An arginine in a loop, flanked by a serine and a phenylalanine just ahead of a strand, is the most distinctive residue of this site on an autophagy-related protein from Oikopleura dioica. The binder was an antibody Fv, mutated one position at a time, and each candidate was compared with the parent, the best design up to that point. All structures and binding effects came from computation, and none was measured.

Target: MSSTDELAKFNSLTKDERVMSSGRIRAKYPSKVPIVLHRSAGNTAVPELSRFRYLVPVDLRVSELITVIRRNIKDSEFDESKSLFLIINNSVMPSSSQTVAELDQLYKNEDGFLYMNYSGENTFGA

Starting Fv: VH: QVQLQESGPGLVKPSQTLSLSCTVSGGSVSDEWDDWSWIRQYPGKGLEWIGYIYFLGFTRYNPSLKSRITISQHTSENQFSLKLNSVTVADTAVYYCARVVLIGLGGRTLDIWGQGTMVTVSS VL: QSVLTQPPSASGSPGQSVTISCTGTSSDIGGYDYVSWYQHHPGKAPKLIISEVSKRPSGVPDRFSGSKSGNTASLTVSGLQAEDEAEYYCSSTTNNFIIVFGGGTKLTVL

Here is the predicted structure of the unmutated complex.
Amino acid sequence: MSSTDELAKFNSLTKDERVMSSGRIRAKYPSKVPIVLHRSAGNTAVPELSRFRYLVPVDLRVSELITVIRRNIKDSEFDESKSLFLIINNSVMPSSSQTVAELDQLYKNEDGFLYMNYSGENTFGA
Amino acid sequence: QVQLQESGPGLVKPSQTLSLSCTVSGGSVSDEWDDWSWIRQYPGKGLEWIGYIYFLGFTRYNPSLKSRITISQHTSENQFSLKLNSVTVADTAVYYCARVVLIGLGGRTLDIWGQGTMVTVSS
Amino acid sequence: QSVLTQPPSASGSPGQSVTISCTGTSSDIGGYDYVSWYQHHPGKAPKLIISEVSKRPSGVPDRFSGSKSGNTASLTVSGLQAEDEAEYYCSSTTNNFIIVFGGGTKLTVL
Repeated sequence: MSSTDELAKFNSLTKDERVMSSGRIRAKYPSKVPIVLHRSAGNTAVPELSRFRYLVPVDLRVSELITVIRRNIKDSEFDESKSLFLIINNSVMPSSSQTVAELDQLYKNEDGFLYMNYSGENTFGA
Repeated sequence: QVQLQESGPGLVKPSQTLSLSCTVSGGSVSDEWDDWSWIRQYPGKGLEWIGYIYFLGFTRYNPSLKSRITISQHTSENQFSLKLNSVTVADTAVYYCARVVLIGLGGRTLDIWGQGTMVTVSS
Repeated sequence: QSVLTQPPSASGSPGQSVTISCTGTSSDIGGYDYVSWYQHHPGKAPKLIISEVSKRPSGVPDRFSGSKSGNTASLTVSGLQAEDEAEYYCSSTTNNFIIVFGGGTKLTVL
């Protein structure tokens, strides 16, 4: 089962259902952030993660998150020399020194999730 | 407080299908942030993870058992189940159900366990 | 065989400290902070006592502590009490999102 199929089912939930989901997890784990994280569309240069929902510590930095993504890419043959970029809301590349807490404050969706993509290319074009 | 209780037959004949249920109390089996797992313990030996069911009914299984396992959710009974096909004496074990909580970018911890149910596979 | 390696037994006298090791690889303990420890008294449900290497769930006494270095995680039980006599299992999650266990350590309180 691909994370694309799981994400499609997640996106079929109503906004109220997603708000309830994120609100419950934020209340249970106040020092963590619920994140939707998946590969950028059309980017086949990097392997896909096996799931798209994650719960990460607020004090994790972008540089550390990128390292954890590399470790968790399902295809363990992904070359460490290849670039990996993090993108928020399909438009913003955060600084490597920013924390998840800062990203959550700035970019949290109104449904309570923080949406991110990863890519092997530093481009936003078609 | 969430509580888990296993149920099913204690004796199963070789080549048959082992069927177990886990009843969830004080919580919902369909909770999007909890995964639900089966684990077994061989007589006098350690624990073996069987599999878990998670978000919207997706499953992940121990590769060594994958061809014989089915884990399912039964939302109306607030249960999840295990079927293990074609059992042999080697499948004799105590079977536990447990709640799985996500940590980090893929970590899982088993924070609440059932009491366990002994299953013997014997003629 | 268990994926993670634990000593089969450990012992200590009341009031002493005991450390139980759990050794894996870079694909589990070494690469991730997903180590959990479970206490199992025979006939009862296993109980989570440590998650995320060193975090204690609510209700777990602070005499239980966890750490890791490289590919080896450790559970330390200080101020041993009679009720600490149990089997202790470590676990982790691999890069394939499967759960792996240690073989268990039987702790005896002398």

Numbering runs sequentially along each chain rather than following an antibody scheme. Binder residues are marked VH or VL, and the loop arginine is target R51.

## Candidate 1: VH E32G

The starting Fv had no reliable placement on the target, so VH E32, in CDR-H1, had no assignable partners. Replacing it with glycine gave a candidate that ranked worse. The placement stayed uncertain, leaving no contacts to explain the loss, and the glutamate was retained.

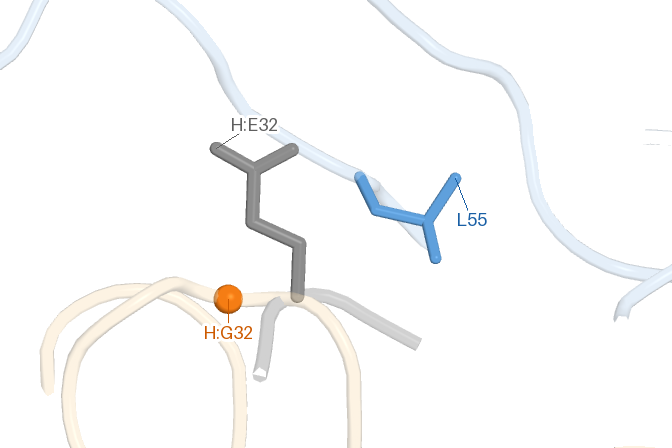
VH E32G near target L55, with the old binder laid onto the new pose; in the close-ups the old side chain is gray, the new one orange and the target's residues blue. Only one of the repeated predictions is pictured each time, with dashes for its possible hydrogen bonds; some don't hold up in repeat predictions, and the text doesn't count them.

## Candidate 2: VH F55I

VH F55 in CDR-H2, likewise without known partners, became isoleucine. The predicted effect was negative. A branched aliphatic group cannot reproduce a flat ring, but with the complex still ill defined, that explanation was only a guess.

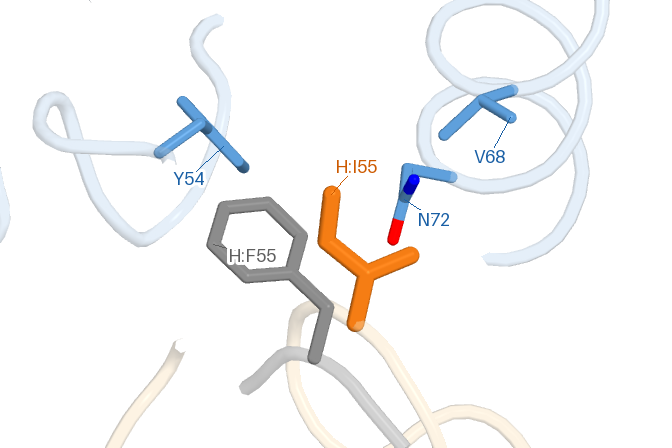
VH F55I with target Y54, V68 and N72, the old binder laid onto the new pose.

## Candidate 3: VH R60S

Serine replaced VH R60, a long, basic CDR-H2 residue whose contacts could not yet be read. The candidate ranked about level with the parent. No dependable pose emerged, and the mutation was left behind.

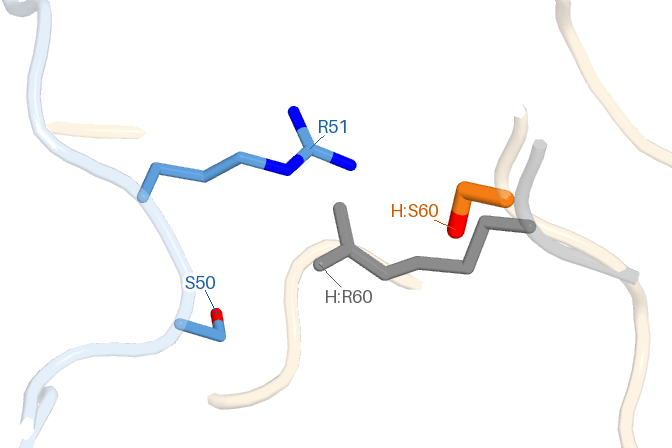
VH R60S with target S50 and R51.

## Candidate 4: VH F55L

VH F55, still unplaced, was changed to leucine. Predicted affinity was lower. The pose remained unsettled, although two aliphatic replacements now hinted that hydrophobicity alone was insufficient here.

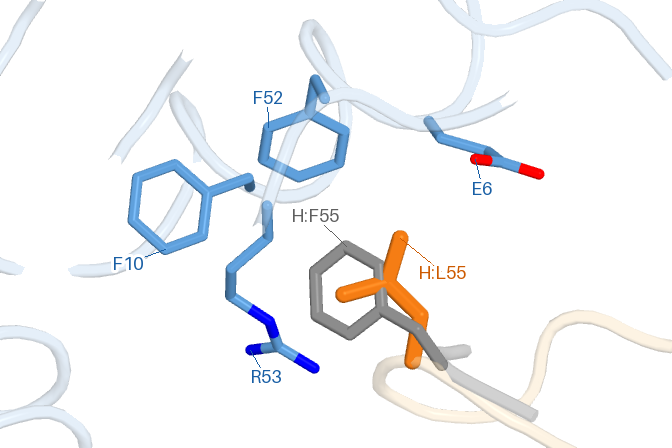
VH F55L with target E6, F10, F52 and R53.

## Candidate 5: VL Y34R

In CDR-L1, VL Y34 had no established contacts and was exchanged for arginine. The predicted effect was neutral. The added charge did not settle the Fv on the target, and the parent stood.

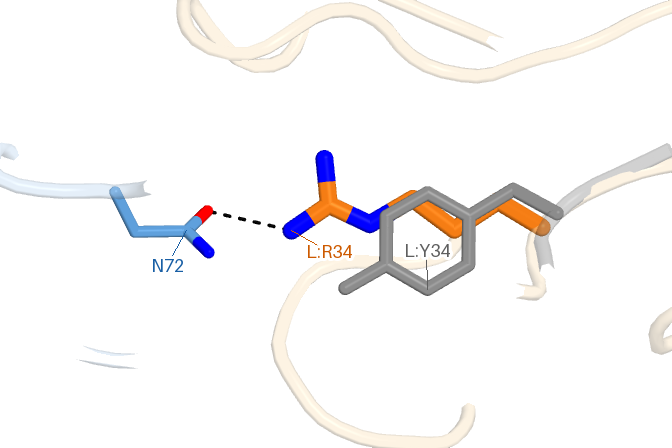
VL Y34R with target N72.

## Candidate 6: VH R99N

VH R99, at the base of CDR-H3 and also without defined partners, became asparagine. This candidate ranked worse and was dropped. Residues at a loop's base can support its shape, but the structure was too uncertain to show a cause.

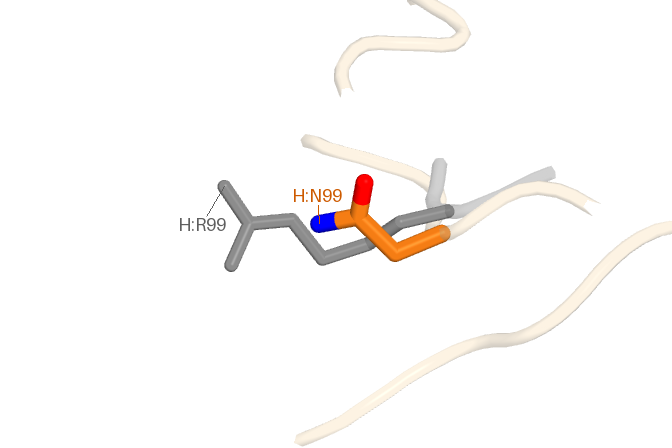
VH R99N, with the old binder laid onto the new pose and no target residue near enough to draw.

## Candidate 7: VH D35T

Threonine removed the charge of VH D35 in CDR-H1, whose surroundings on the target were unknown. Predicted affinity fell. Again no trustworthy interface accounted for the result, and the starting Fv remained the parent.

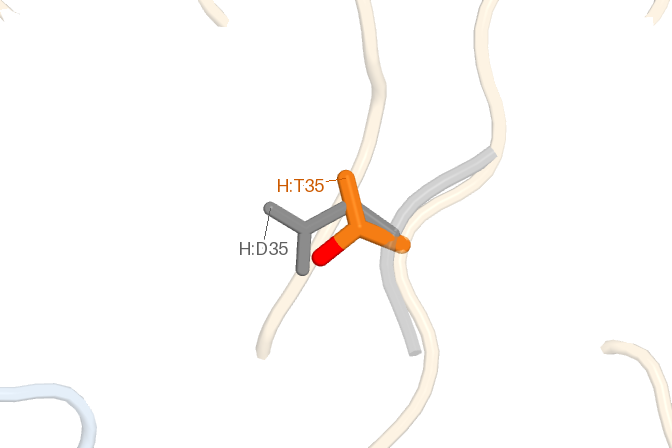
VH D35T, with the old binder laid onto the new pose and no target residue within drawing range.

## Candidate 8: VH L102E

VH L102 in CDR-H3, with no contacts that could be trusted, was changed to glutamate. The candidate ranked far better and became the parent.

A defined interface now appeared. VH E102 lay against target Y54 and L55 and hydrogen-bonded to the backbone of target L55. A carboxylate can accept a hydrogen bond from an exposed strand edge, which a leucine side chain cannot, and this probably helped fix the Fv in one position. The nearby target arginines may also have welcomed an acid.

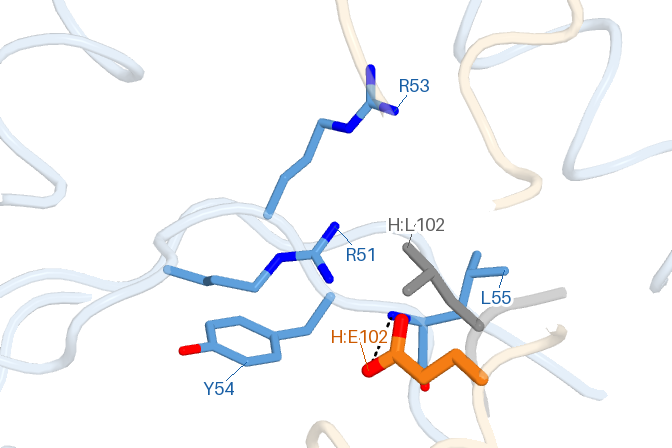
VH L102E with target R51, R53, Y54 and L55.

## Candidate 9: VH Y54Q

VH Y54 in CDR-H2 hydrogen-bonded to target E6 and rested against both target E6 and R51. With glutamine in its place, the predicted effect was negative, and the tyrosine stayed.

The glutamine only grazed those two residues. Target R51 lost its salt bridge to VH D35 and its hydrogen bond to VH Y52, while VH E32 lost a hydrogen bond to target S21. A new salt bridge between VL E52 and target K32 did not compensate. The ring seemed to help hold the arginine where its other partners could reach it.

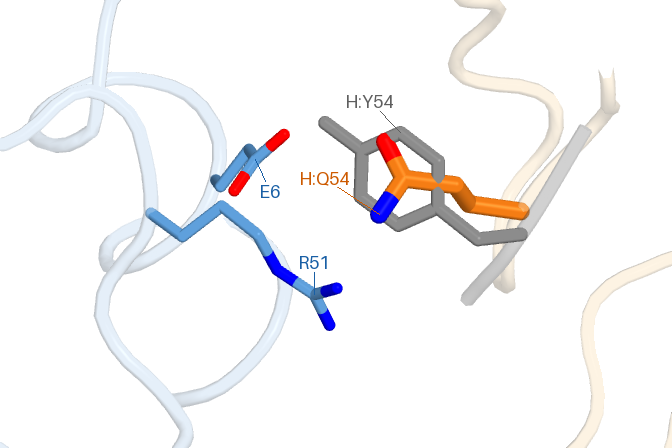
VH Y54Q with target E6 and R51.

## Candidate 10: VH Y54K

The same tyrosine, spanning target E6 and R51, was next replaced by lysine. This candidate ranked worse, so the parent was unchanged.

The lysine formed a salt bridge with target E6, VH E102 formed another with target R51, and VH L105 reached target V56. However, VH D35 and VH Y52 again lost their bonds to target R51, and VH F55 left target F10. Both replacements thus disturbed the same network, suggesting that the ring was worth more than an extra charge pair.

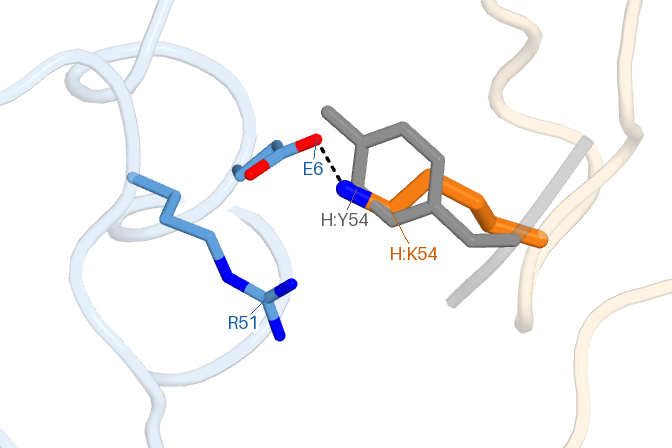
VH Y54K with target E6 and R51.

## Candidate 11: VL Y32F

VL Y32 in CDR-L1 leaned on target R71 and N72 and hydrogen-bonded to the backbone of target R71. Phenylalanine removed only its hydroxyl. Predicted affinity was higher, and the mutation was carried forward.

The ring kept both neighbors without the hydrogen bond, and VH L105 gained contact with target V56. A partly buried hydroxyl must repay the cost of shedding water, and this one may not have done so. A small resettling of the interface could also have contributed.

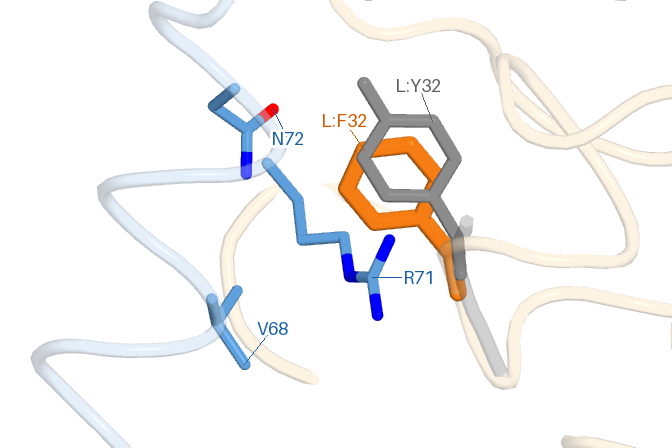
VL Y32F with target V68, R71 and N72.

## Candidate 12: VH D35M

VH D35, which formed a salt bridge with target R51 in this parent, became methionine. The predicted effect was strongly negative, and the candidate was discarded.

Methionine found no lasting partner on the target. VH Y52 lost its hydrogen bond to target R51, and VH F55 came away from target F10 and F52, against one gained backbone hydrogen bond between VH E102 and target K32. Since threonine had also fared badly, the negative charge was probably what mattered, steadying the arginine and the contacts around it.

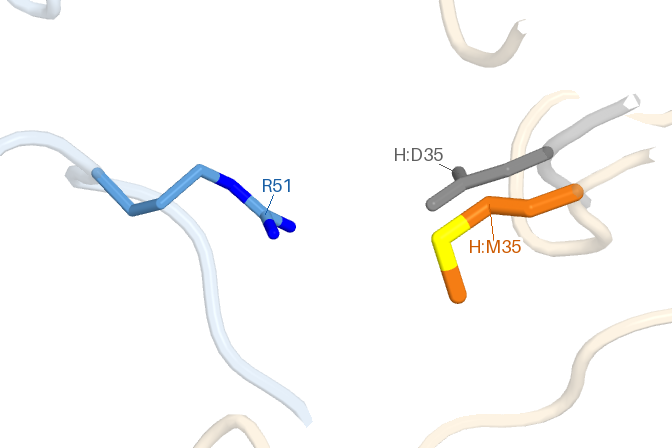
VH D35M with target R51.

## Candidate 13: VH F55L

This mutation returned in a parent where VH F55 nestled among target F10, L13, F52 and R53. It ranked worse and was not kept.

Leucine left that group and touched target E6 instead. It and VH L56 made backbone hydrogen bonds with target K9, while VH E32 lost packing against target S21. The largely hydrophobic patch appeared to need the breadth of an aromatic ring, consistent with both earlier aliphatic replacements.

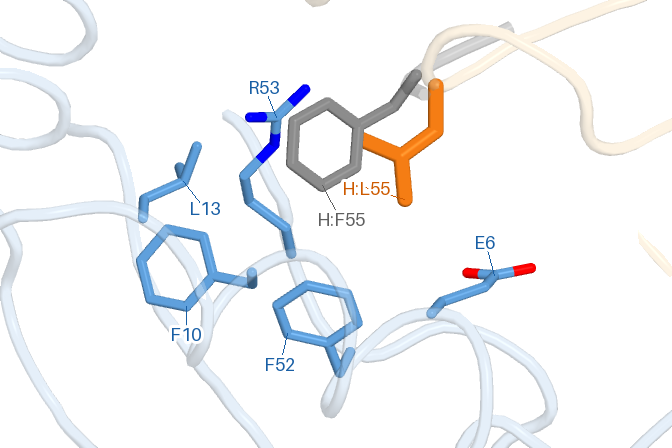
VH F55L with target E6, F10, L13, F52 and R53.

## Candidate 14: VL F97L

VL F97 in CDR-L3 touched target S50, R51, Y54 and N72. When it was reduced to leucine, predicted affinity dropped, and the phenylalanine was retained.

Leucine reached only target S50 and R51. Packing was also lost between VH R60 and target R51, VH E102 and target L55, and VH L105 and target V56, although VH L105 picked up target I69. The larger ring probably bridged the target's loop, strand and helix in a way that steadied the VH contacts too.

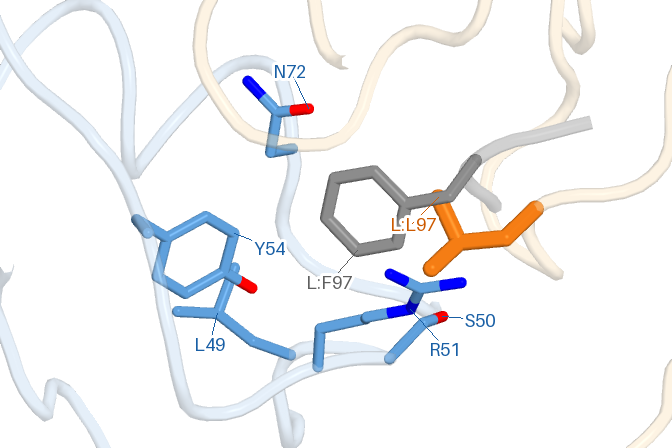
VL F97L with target L49, S50, R51, Y54 and N72.

## Candidate 15: VH E32D

VH E32 touched and hydrogen-bonded to target S21, and held target R53 through a salt bridge and a backbone hydrogen bond. Aspartate shortened it by one methylene. The predicted effect was positive, making this the new parent.

The aspartate kept those polar bonds and added a salt bridge to target R24. The shorter, less flexible acid may have fitted better between the two arginines. The earlier loss with glycine also agreed with a preference for an acid here.

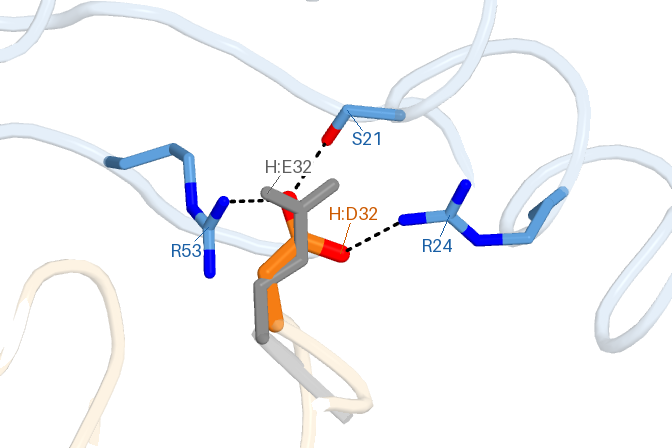
VH E32D with target S21, R24 and R53.

## Candidate 16: VH L56K

VH L56 in CDR-H2, which lay against target K9, was changed to lysine. The candidate ranked better, and the mutation was kept.

The lysine still touched target K9 and formed no salt bridge, so its own contacts did not explain the gain. VH F55 newly reached target K9, and VH F58 reached target D5. The benefit may have come from a small shift of the loop against this helix.

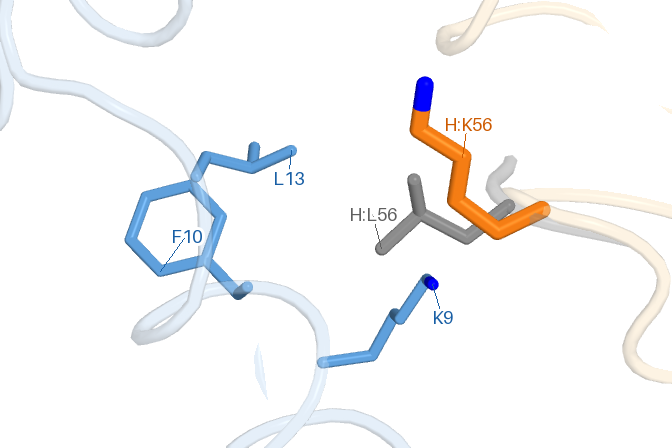
VH L56K with target K9, F10 and L13.

## What the target wants

The best design combined VH E32D/L56K/L102E with VL Y32F. It ranked far better than the start and had a confidently predicted interface.

Final Fv: VH: QVQLQESGPGLVKPSQTLSLSCTVSGGSVSDDWDDWSWIRQYPGKGLEWIGYIYFKGFTRYNPSLKSRITISQHTSENQFSLKLNSVTVADTAVYYCARVVEIGLGGRTLDIWGQGTMVTVSS VL: QSVLTQPPSASGSPGQSVTISCTGTSSDIGGFDYVSWYQHHPGKAPKLIISEVSKRPSGVPDRFSGSKSGNTASLTVSGLQAEDEAEYYCSSTTNNFIIVFGGGTKLTVL

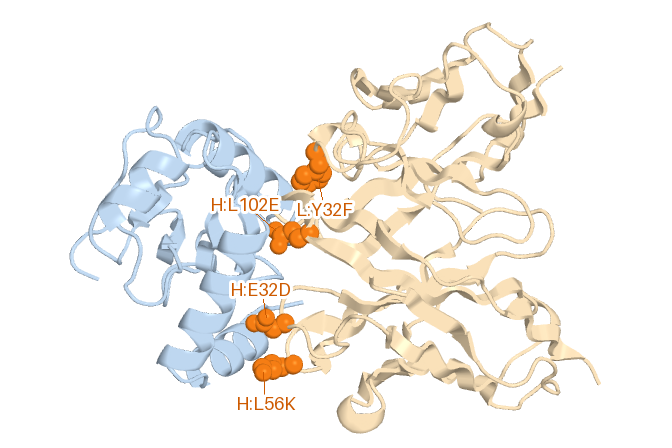
The whole final complex, with the target pale blue, the binder pale orange and the side chains that differ from the start as orange spheres.

The predictions favored acids facing the target's strand and arginines. Glutamate at VH 102, bonding to the backbone of target L55, brought the largest gain. Aspartate suited VH 32, beside target S21 and R53, though in the final model the bridge to target R24 belonged to VH D31. Aspartate was also preferred at VH 35, even though its bridge to target R51 was not evident in that model.

Aromatic rings carried much of the packing. The predictions favored tyrosine at VH 54 across target E6 and R51, and phenylalanine at VH 55 against target F10, L13 and F52, at VL 97 against target R51, Y54 and N72, and at VL 32 against target R71 and N72. Lysine was preferred to leucine at VH 56. VH W33, against target I25, P34, L55 and F113, and VH L105, against target V56, L65 and V68, supplied further hydrophobic contact but were never varied.

The changes to avoid, by these predictions, were replacing the rings at VH 54, VH 55 or VL 97 with non-aromatic side chains, removing the acids at VH 32 or VH 35, and trading VH R99 for asparagine. New salt bridges did not pay when they came at the expense of the network around target R51.